# Substitutions in a minibinder against a bacterial PIN domain protein

The target, a bacterial PIN domain-containing protein: MDLLLDTHLVVWAMGSPQRLPPGLAEMLEDPRHTPVFSVASLWELVIKQGPGRPDFNVQPAVLRRALLEGNWQELAIEARHALAVAQLPPLHRDPFDRLLLAQATVDGLLLITADSQLAAYPGPVRFMAAAAT

The starting binder, 83 residues long: DENVRVAIYYLEDGSEEKAIKFRHKGKRYLLFVHRDGKTGEISASLFLILRRIRRSVNKEDVKRIKDSVKSEEVKENLEFVLQ

Folding the sequences together gives this model.
């Protein structure tokens, strides 16, 4: 199964897996699953990087290299993904998260998110609560 | 045996990052050593490579690994994790 992770989960998987929702690390290590990251997450990191965003304070190029070395699939943003965002109801404001859901819908992936608001969308999204402290 | 592989990345902000992959006692490790291009400050982290994720290695285990690896390059760069 192809698992598309939201941006925080991607970052945590590549350095702080103890922060991942319980059970997600086992899913990612299961060879029957394929972890996927979107270029949208790299773009989000580039845009949102700064002192007030410690979870986003990672060098995107280095993260991408580590993901590829970990045999994650890279998902490019294509016109069909961007256009599909228009079909989503206005439940969530974050354009990056909306694009991730659109990509999962169009490409038949399962979006894993720790954001309950994103998980409120209809579609191939699974909420997994982040690990408590 | 230790199969040490080193890559050096030069980042657009002038920073330099050294990535060292090695094996030790049947496990795979990734050692990052980052030098900030503006301040020159060095930071380093050791990760245990699982199949698709990475786990941070605590400093007690870093010290044990440093004391038992054979590669001098790995040993020297692990010192940055402990500082």
């Amino acid at each position: 199964m192809d698992l598309l992770l939201d941006t925080h989960l991607v970052v945590w998987a590549m350095g702080s897996p103890q922060r991942l929702p319980p059970g997600l690390a086992e899913m990612l290590e299961d060879p029957r699953h394929t972890p996927v990251f979107s270029v949208a997450s790299l773009w989000e990191l580039v845009i949102k990087q700064g002192p007030g965003r410690p979870d986003f304070n990672v060098q995107p190029a280095v993260l991408r290299r580590a993901l590829l070395e970990g045999n994650w699939q890279e998902l490019a943003i294509e016109a069909r993904h961007a256009l599909a965002v228009a079909q989503l109801p206005p439940l969530h404001r974050d354009p990056f998260d909306r694009l991730l859901l659109a990509q999962a819908t169009v490409d038949g992936l399962l979006l894993i998110t720790a954001d309950s608001q994103l998980a409120a969308y209809p579609g191939p999204v699974r909420f997994m609560a982040a690990a408590a402290t | 045996d230790e199969n040490v592989r080193v890559a050096i990345y030069y980042l657009e902000d002038g920073s330099e990052e050294k990535a060292i992959k090695f094996r030790h006692k049947g496990k795979r490790y990734l050692l990052f050593v980052h030098r900030d291009g503006k301040t020159g400050e060095i930071s380093a982290s050791l990760f245990l490579i699982l199949r698709r994720i990475r786990r941070s290695v605590n400093k007690e285990d870093v010290k044990r690994i440093k004391d038992s690896v054979k590669s001098e390059e790995v040993k020297e760069n692990l010192e940055f994790v402990l500082q």

The site was largely helical. The binder's sheet covered target Val62, Arg65 and Glu69, its fifth strand ran beside target Ala13 to Pro17, and the preceding loop reached the backbone around target Glu29. All structures and outcomes here were computed, and none was confirmed by experiment. Each variant was compared with the working design, the best one up to that point.

## 1. Y9V and I53N

Binder Tyr9 rested against target Arg65, while Ile53, in the binder's loop, touched target Ala13, Leu28 and Glu29. The double variant came out behind in the prediction and was dropped. It could not be placed reliably on the target. Both substitutions removed nonpolar surface, a plausible cost, but their effects could not be separated.

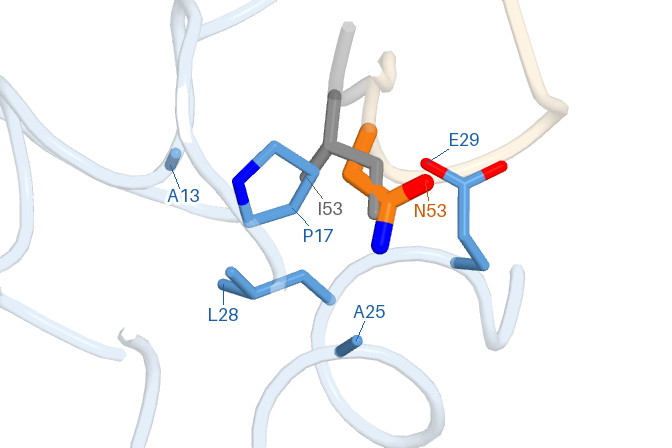
I53N laid onto the earlier design's pose, with the old side chain in gray, the new one in orange, and target residues including Ala13, Leu28 and Glu29 in blue. The close-ups each come from a single predicted structure, whose polar contacts are dashed; a bond that most other predictions lack is treated as absent in the text.

## 2. R52M

From the same loop, binder Arg52 hydrogen-bonded to the backbone of target Leu28, Asp30 and His33 and lay against Pro35. Methionine was predicted to impair binding, and no dependable complex emerged. Arginine can donate hydrogen bonds to several carbonyls at once, and methionine's inability to do so probably explained the loss.

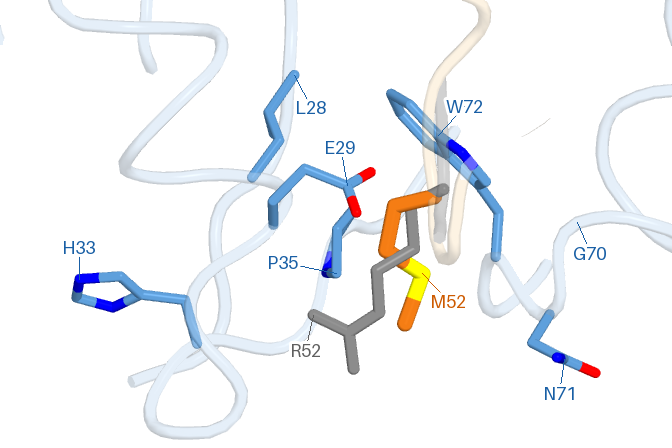
R52M beside target Leu28, Glu29, His33, Pro35 and Trp72.

## 3. R54F and S56L

On the binder's fifth strand, Arg54 paired with the backbone of target Ala13 and touched Met14, while binder Ser56 hydrogen-bonded to the backbone of target Gly15. This variant came out far ahead in the prediction and became the working design.

Binder Phe54 made backbone hydrogen bonds with target Ala13 and Gly15 and packed against Met14, Ala66, Glu69 and Gly70. Binder Leu56 paired with and leaned on target Gly15, and binder Leu30 and Phe32 gained contacts too. Bridging two target helices with a ring may have helped, as may firmer strand pairing, but neither substitution was tried alone.

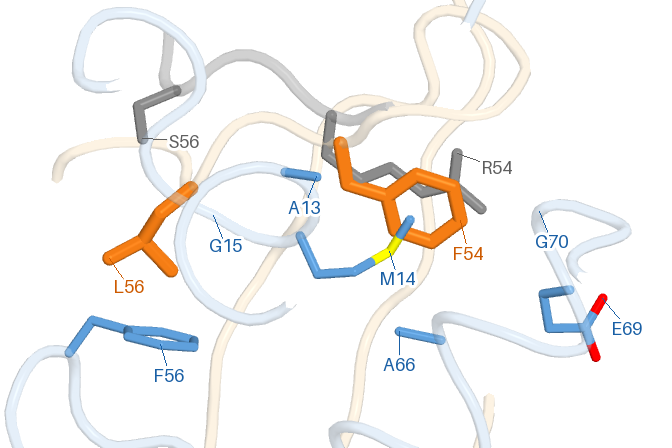
R54F and S56L with target Ala13, Met14, Gly15, Ala66, Glu69 and Gly70.

## 4. S45A

Ser45, on the binder's fourth strand, only grazed target Asn57. Alanine was predicted to be severely damaging and left the binding geometry uncertain, so serine stayed. The substitution removed just a hydroxyl, and the faint original contact did not explain so large an effect.

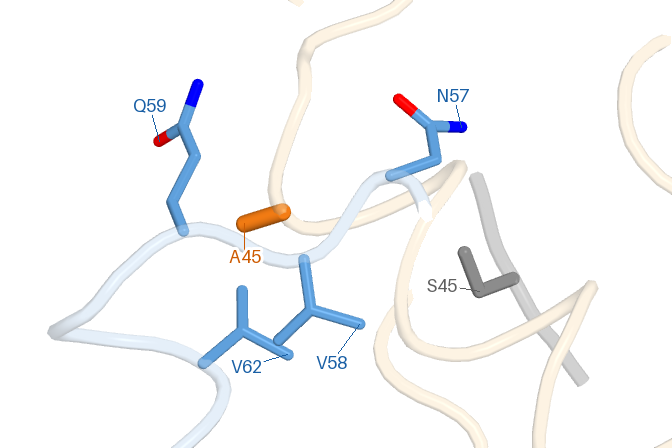
S45A laid onto the earlier design's pose, near target Asn57, Val58, Gln59 and Val62.

## 5. F54L

Binder Phe54 lay between target Met14 and the helix carrying Ala66, Glu69 and Gly70. With leucine, the design was less likely to bind, by the model. Leu54 kept the backbone pairing and the Met14 contact but no longer reached that helix, and binder Leu30 and Phe32 also lost packing there. This suggested that the ring's reach mattered beyond hydrophobicity alone, and phenylalanine stayed.

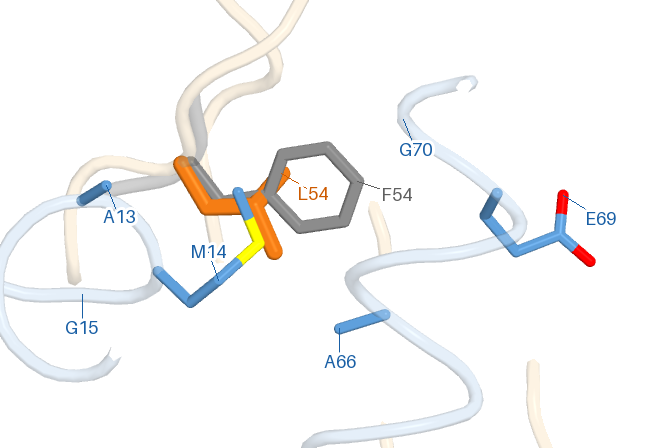
F54L among target Met14, Ala66, Glu69 and Gly70.

## 6. L50K

Leu50, in the binder's loop, made marginal contact with target Glu29. Lysine came out behind in the prediction and was not kept. It remained at the fringe of Glu29 and formed no salt bridge, although binder Ile53 gained a contact with target Pro17. The contacts gave no clear reason for the decline.

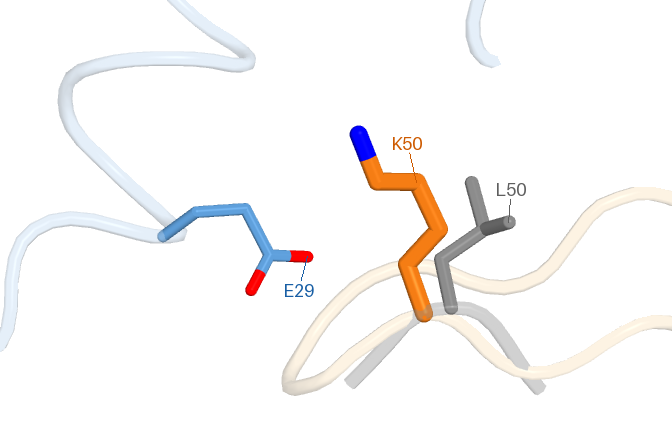
L50K near target Glu29.

## 7. R55E

Binder Arg55, on the fifth strand, lay against target Pro17. Glutamate was predicted to impair binding greatly, and the variant had no trustworthy placement. The substitution reversed the charge, but arginine had shown no salt bridge to the target, so the cause was unclear.

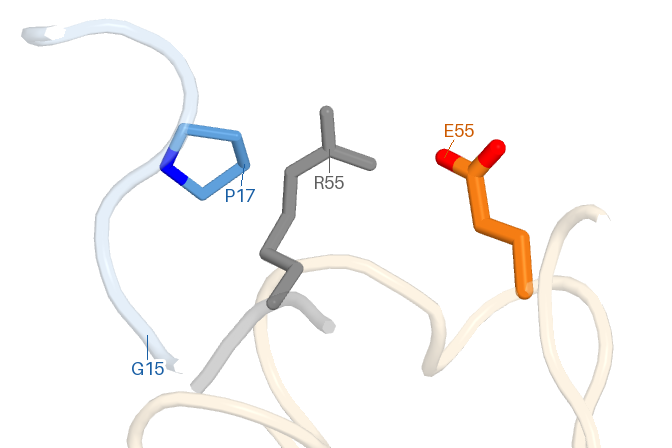
R55E laid onto the earlier design's pose, beside target Gly15 and Pro17.

## 8. R55N

Binder Arg55, still resting on target Pro17, was next exchanged for the short, neutral asparagine. The variant fell far behind in the prediction, with its position on the target unresolved. An added negative charge therefore could not account for both results at this position. Arginine stayed, apparently favored in this working design for reasons the contacts did not reveal.

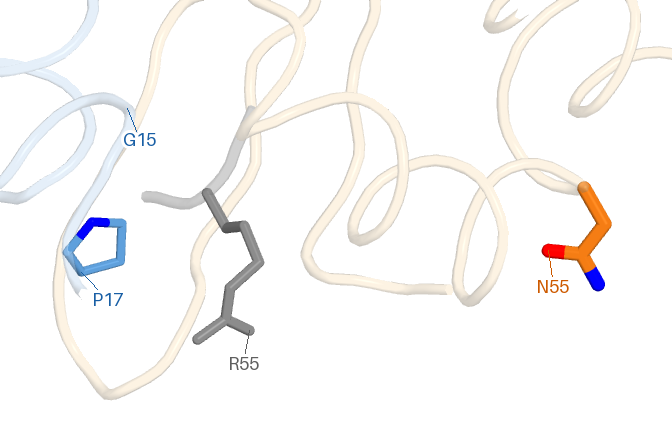
R55N laid onto the earlier design's pose, beside target Gly15 and Pro17.

## 9. Y9W

In the working design, Tyr9 on the binder's first strand both packed against and hydrogen-bonded to target Arg65. Tryptophan was predicted to be tolerated, with no clear gain, so tyrosine remained. Trp9 kept the packing without the hydrogen bond, which suggested that an aromatic face was enough. Elsewhere, binder Phe47 gained contact with target Val62, and binder Phe32 lost target Ala66.

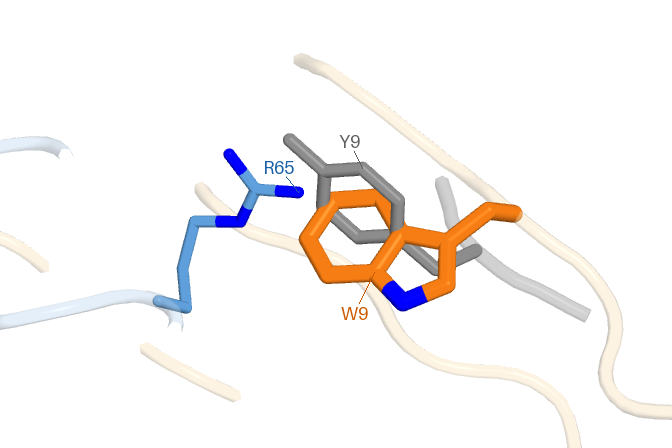
Y9W beside target Arg65.

## 10. K21Q

Lys21, on the binder's second strand, formed a salt bridge with target Glu69. By the model, glutamine made binding far less likely, and no credible arrangement of the two chains was found. A neutral amide can hydrogen-bond but cannot complement a carboxylate's charge, so the positive charge was probably important. Lysine was retained.

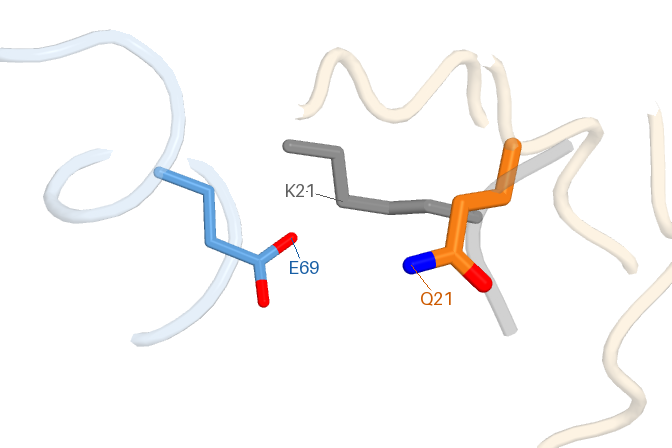
K21Q beside target Glu69.

## 11. F47I

Binder Phe47, on the fourth strand, sat against target Gly15. Isoleucine was predicted to be highly damaging and was set aside, having given no reliable complex. Glycine leaves backbone exposed for a flat ring to cover, and a shorter, branched side chain may have been unable to span the gap.

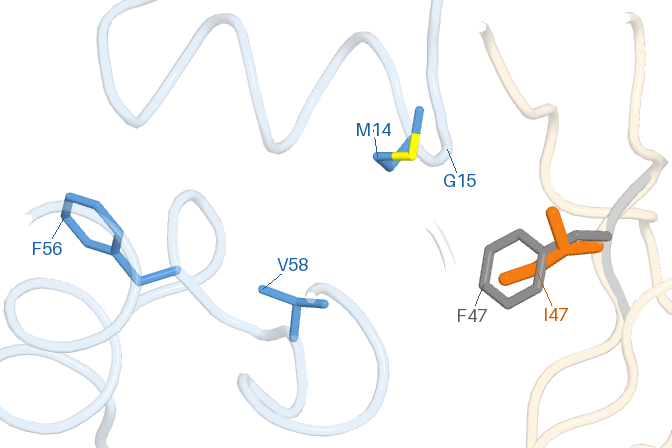
F47I near target Met14, Gly15, Phe56 and Val58.

## 12. R51G

Arg51, in the binder's loop, leaned on target Glu29 and hydrogen-bonded to its backbone. Glycine was predicted to be advantageous and joined the working design.

Gly51 only brushed target Glu29 and Gly70, but other contacts shifted. Binder Lys21 and Phe47 gained packing on target Glu69 and Val62, respectively, and binder Ser43 hydrogen-bonded to target Gln59. Packing was lost between binder Phe32 and target Ala66, and between binder Ile53 and target Glu29. Glycine's backbone freedom may have eased the turn and let the sheet settle differently.

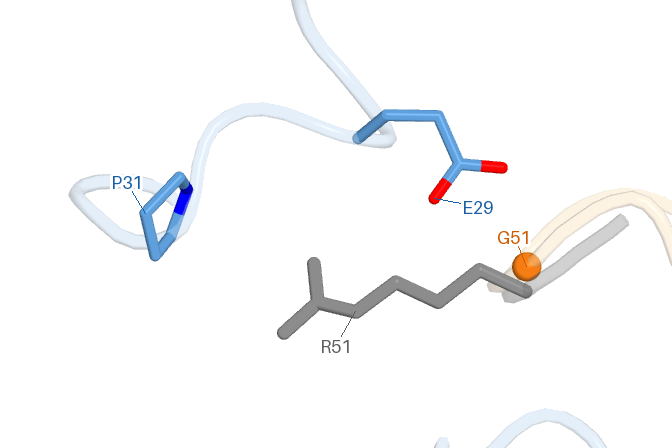
R51G near target Glu29 and Pro31.

## 13. F47I with Gly51 in place

Binder Phe47 now rested on target Val62, and isoleucine was tried in this setting. It came out behind in the prediction, so phenylalanine stayed. Ile47 made no consistent contact with the target, and the bond from binder Ser43 to target Gln59 disappeared. Both tests suggested that the position needed a side chain long enough to cross the interface.

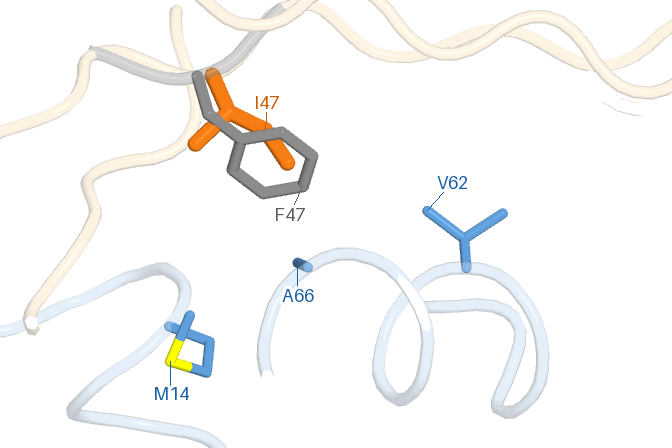
F47I near target Met14, Val62 and Ala66.

## 14. K21R and R55E

Binder Lys21 packed against target Glu69 and formed a salt bridge with it, while binder Arg55 touched target Pro17. The pair of substitutions came out about level in the prediction and was not carried forward.

Arg21 preserved the salt bridge and hydrogen-bonded to the backbone of target Glu69, consistent with a need for positive charge. Binder Glu55 still touched target Pro17. Its earlier penalty was no longer evident, but this variant could not show whether binder Arg21 or Gly51 was responsible.

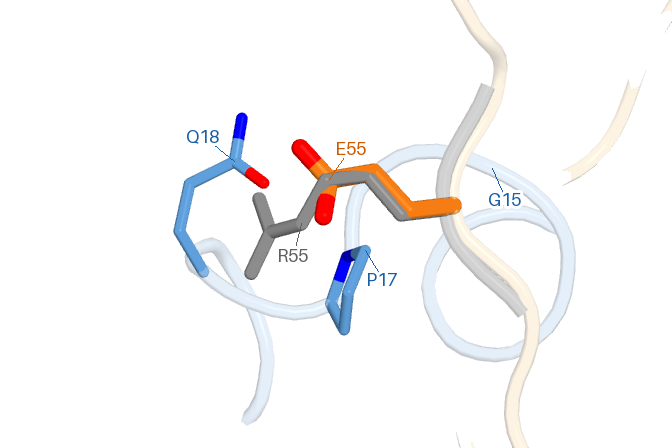
R55E near target Gly15, Pro17 and Gln18.

## 15. I53K

Binder Ile53 nestled among target Ala13, Ala25 and Leu28, with its backbone hydrogen-bonded to target Glu29. Lysine was predicted to impair binding sharply and was discarded. No well-defined complex resulted. The likely reason was the cost of drawing a charged group out of water into a nonpolar patch.

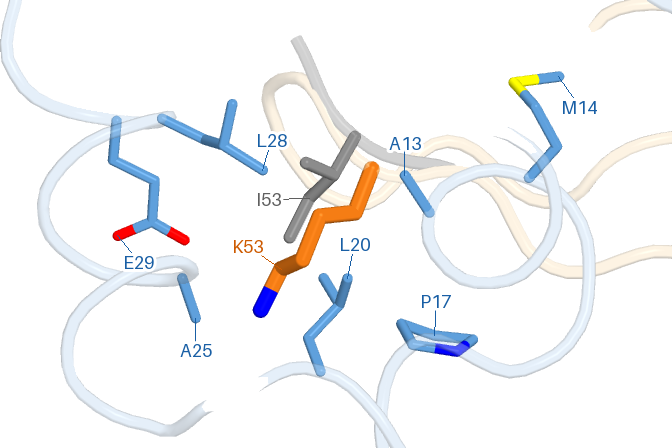
I53K among target Ala13, Leu20, Ala25, Leu28 and Glu29.

## 16. R55S

Serine replaced binder Arg55, the residue lying over target Pro17. Predicted binding was essentially unchanged, and the working design kept arginine. Ser55 maintained the proline contact despite its small size. Because binder Lys21 was untouched here, the tolerance at position 55 may have come from Gly51, although serine was never tried without it.

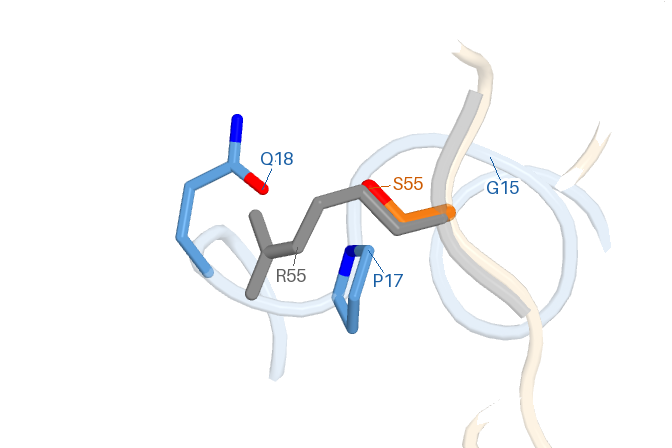
R55S near target Gly15, Pro17 and Gln18.

## 17. F32W and I53F

Phe32, on the binder's third strand, contacted target Val62 and Arg65, and binder Ile53 occupied the patch formed by target Ala13, Ala25 and Leu28. Enlarging both made binding much less likely, by the model, and neither substitution was kept. The variant could not be positioned with any certainty. Crowding at either site was plausible, but the blame could not be divided.

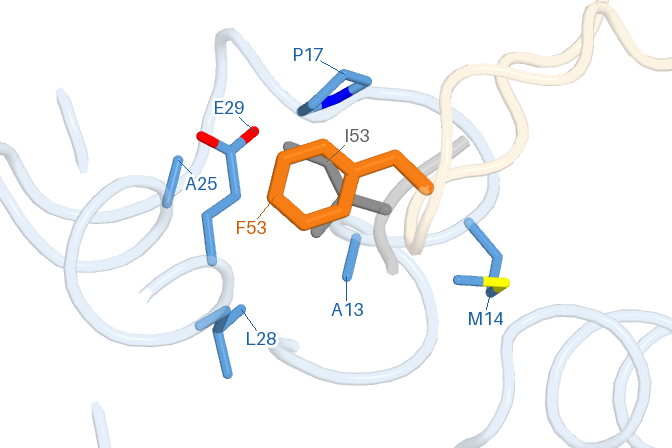
I53F among target Ala13, Pro17, Ala25, Leu28 and Glu29.

## 18. F32W

Tryptophan alone replaced binder Phe32, opposite target Val62 and Arg65. The substitution was predicted to be damaging and was dropped. Trp32 kept both contacts, but binder Ser43 lost its hydrogen bond to target Gln59, perhaps because the larger ring displaced the sheet. The milder loss than in the double variant implied that I53F had added a cost there.

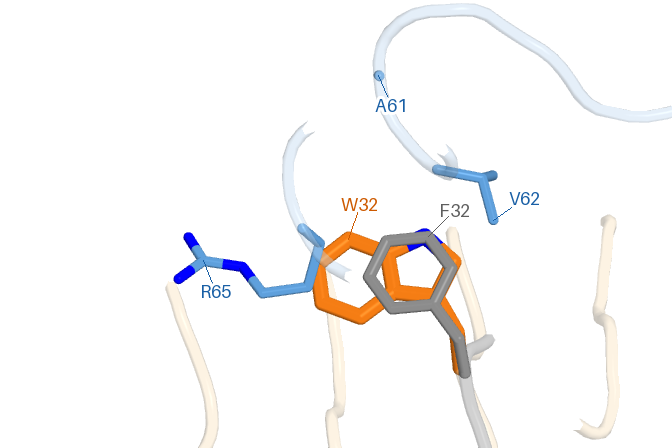
F32W facing target Ala61, Val62 and Arg65.

## 19. F32V

Valine replaced binder Phe32, whose ring lay on target Val62 and Arg65. It was predicted to improve binding greatly and entered the working design.

Val32 held both contacts, while binder Ala19, Leu30 and His34 gained packing on target Glu69, Ala66 and Ala61, respectively. Binder Phe54 gave up its backbone bond to target Gly15 and its contact with Glu69. The bond from binder Ser43 to target Gln59 also went, so its loss was unlikely to explain the tryptophan result by itself. A small, β-branched residue suits a strand, and it probably let the sheet lie closer to the target helix.

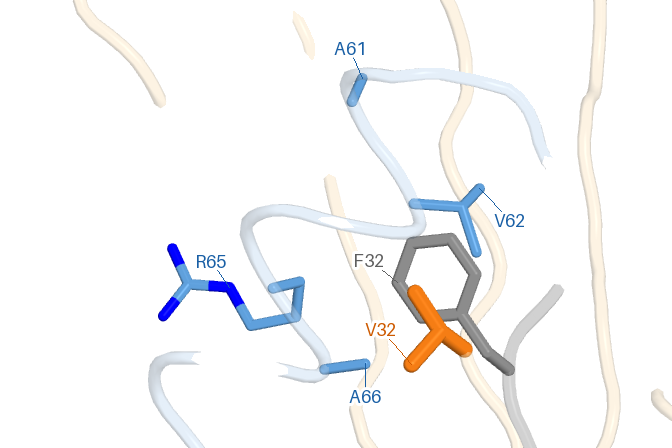
F32V facing target Ala61, Val62, Arg65 and Ala66.

## The final design and what the target wants

The best design carried F32V, R51G, R54F and S56L. It came out far ahead of the start in the prediction, with a confidently modelled interface.

Its sequence: DENVRVAIYYLEDGSEEKAIKFRHKGKRYLLVVHRDGKTGEISASLFLILGRIFRLVNKEDVKRIKDSVKSEEVKENLEFVLQ

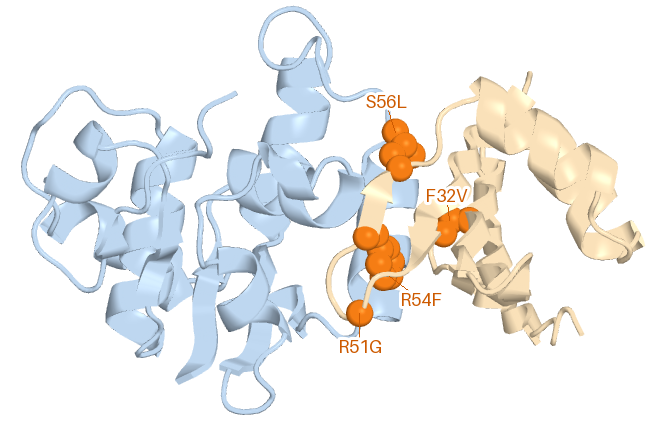
The final complex, with the target in pale blue, the binder in pale orange, and the side chains that differ from the start as orange spheres.

Along the target helix from Ala61 to Gly70, the predictions favored a closely fitting binder sheet: a compact valine at 32, phenylalanine at 47, an aromatic residue at 9 against target Arg65, and a positive charge at 21 for target Glu69. On the binder's fifth strand, they favored backbone pairing with target Ala13 and Gly15, with binder Phe54 reaching from target Met14 to Ala66. Binder Leu56 accompanied that gain, but its own share was unknown.

In the binder's loop, the predictions favored arginine at 52 to engage the target's backbone, isoleucine at 53 for the nonpolar patch, and glycine at 51. Position 55 accepted substitutions only in designs carrying Gly51. The predictions argued against extra bulk at binder position 32, a charge at 53, a neutral residue at 21 or 52, and shorter aliphatic side chains at 47 or 54. They also favored keeping binder Ser45 and Leu50, so a residue with little target contact was not necessarily free to change.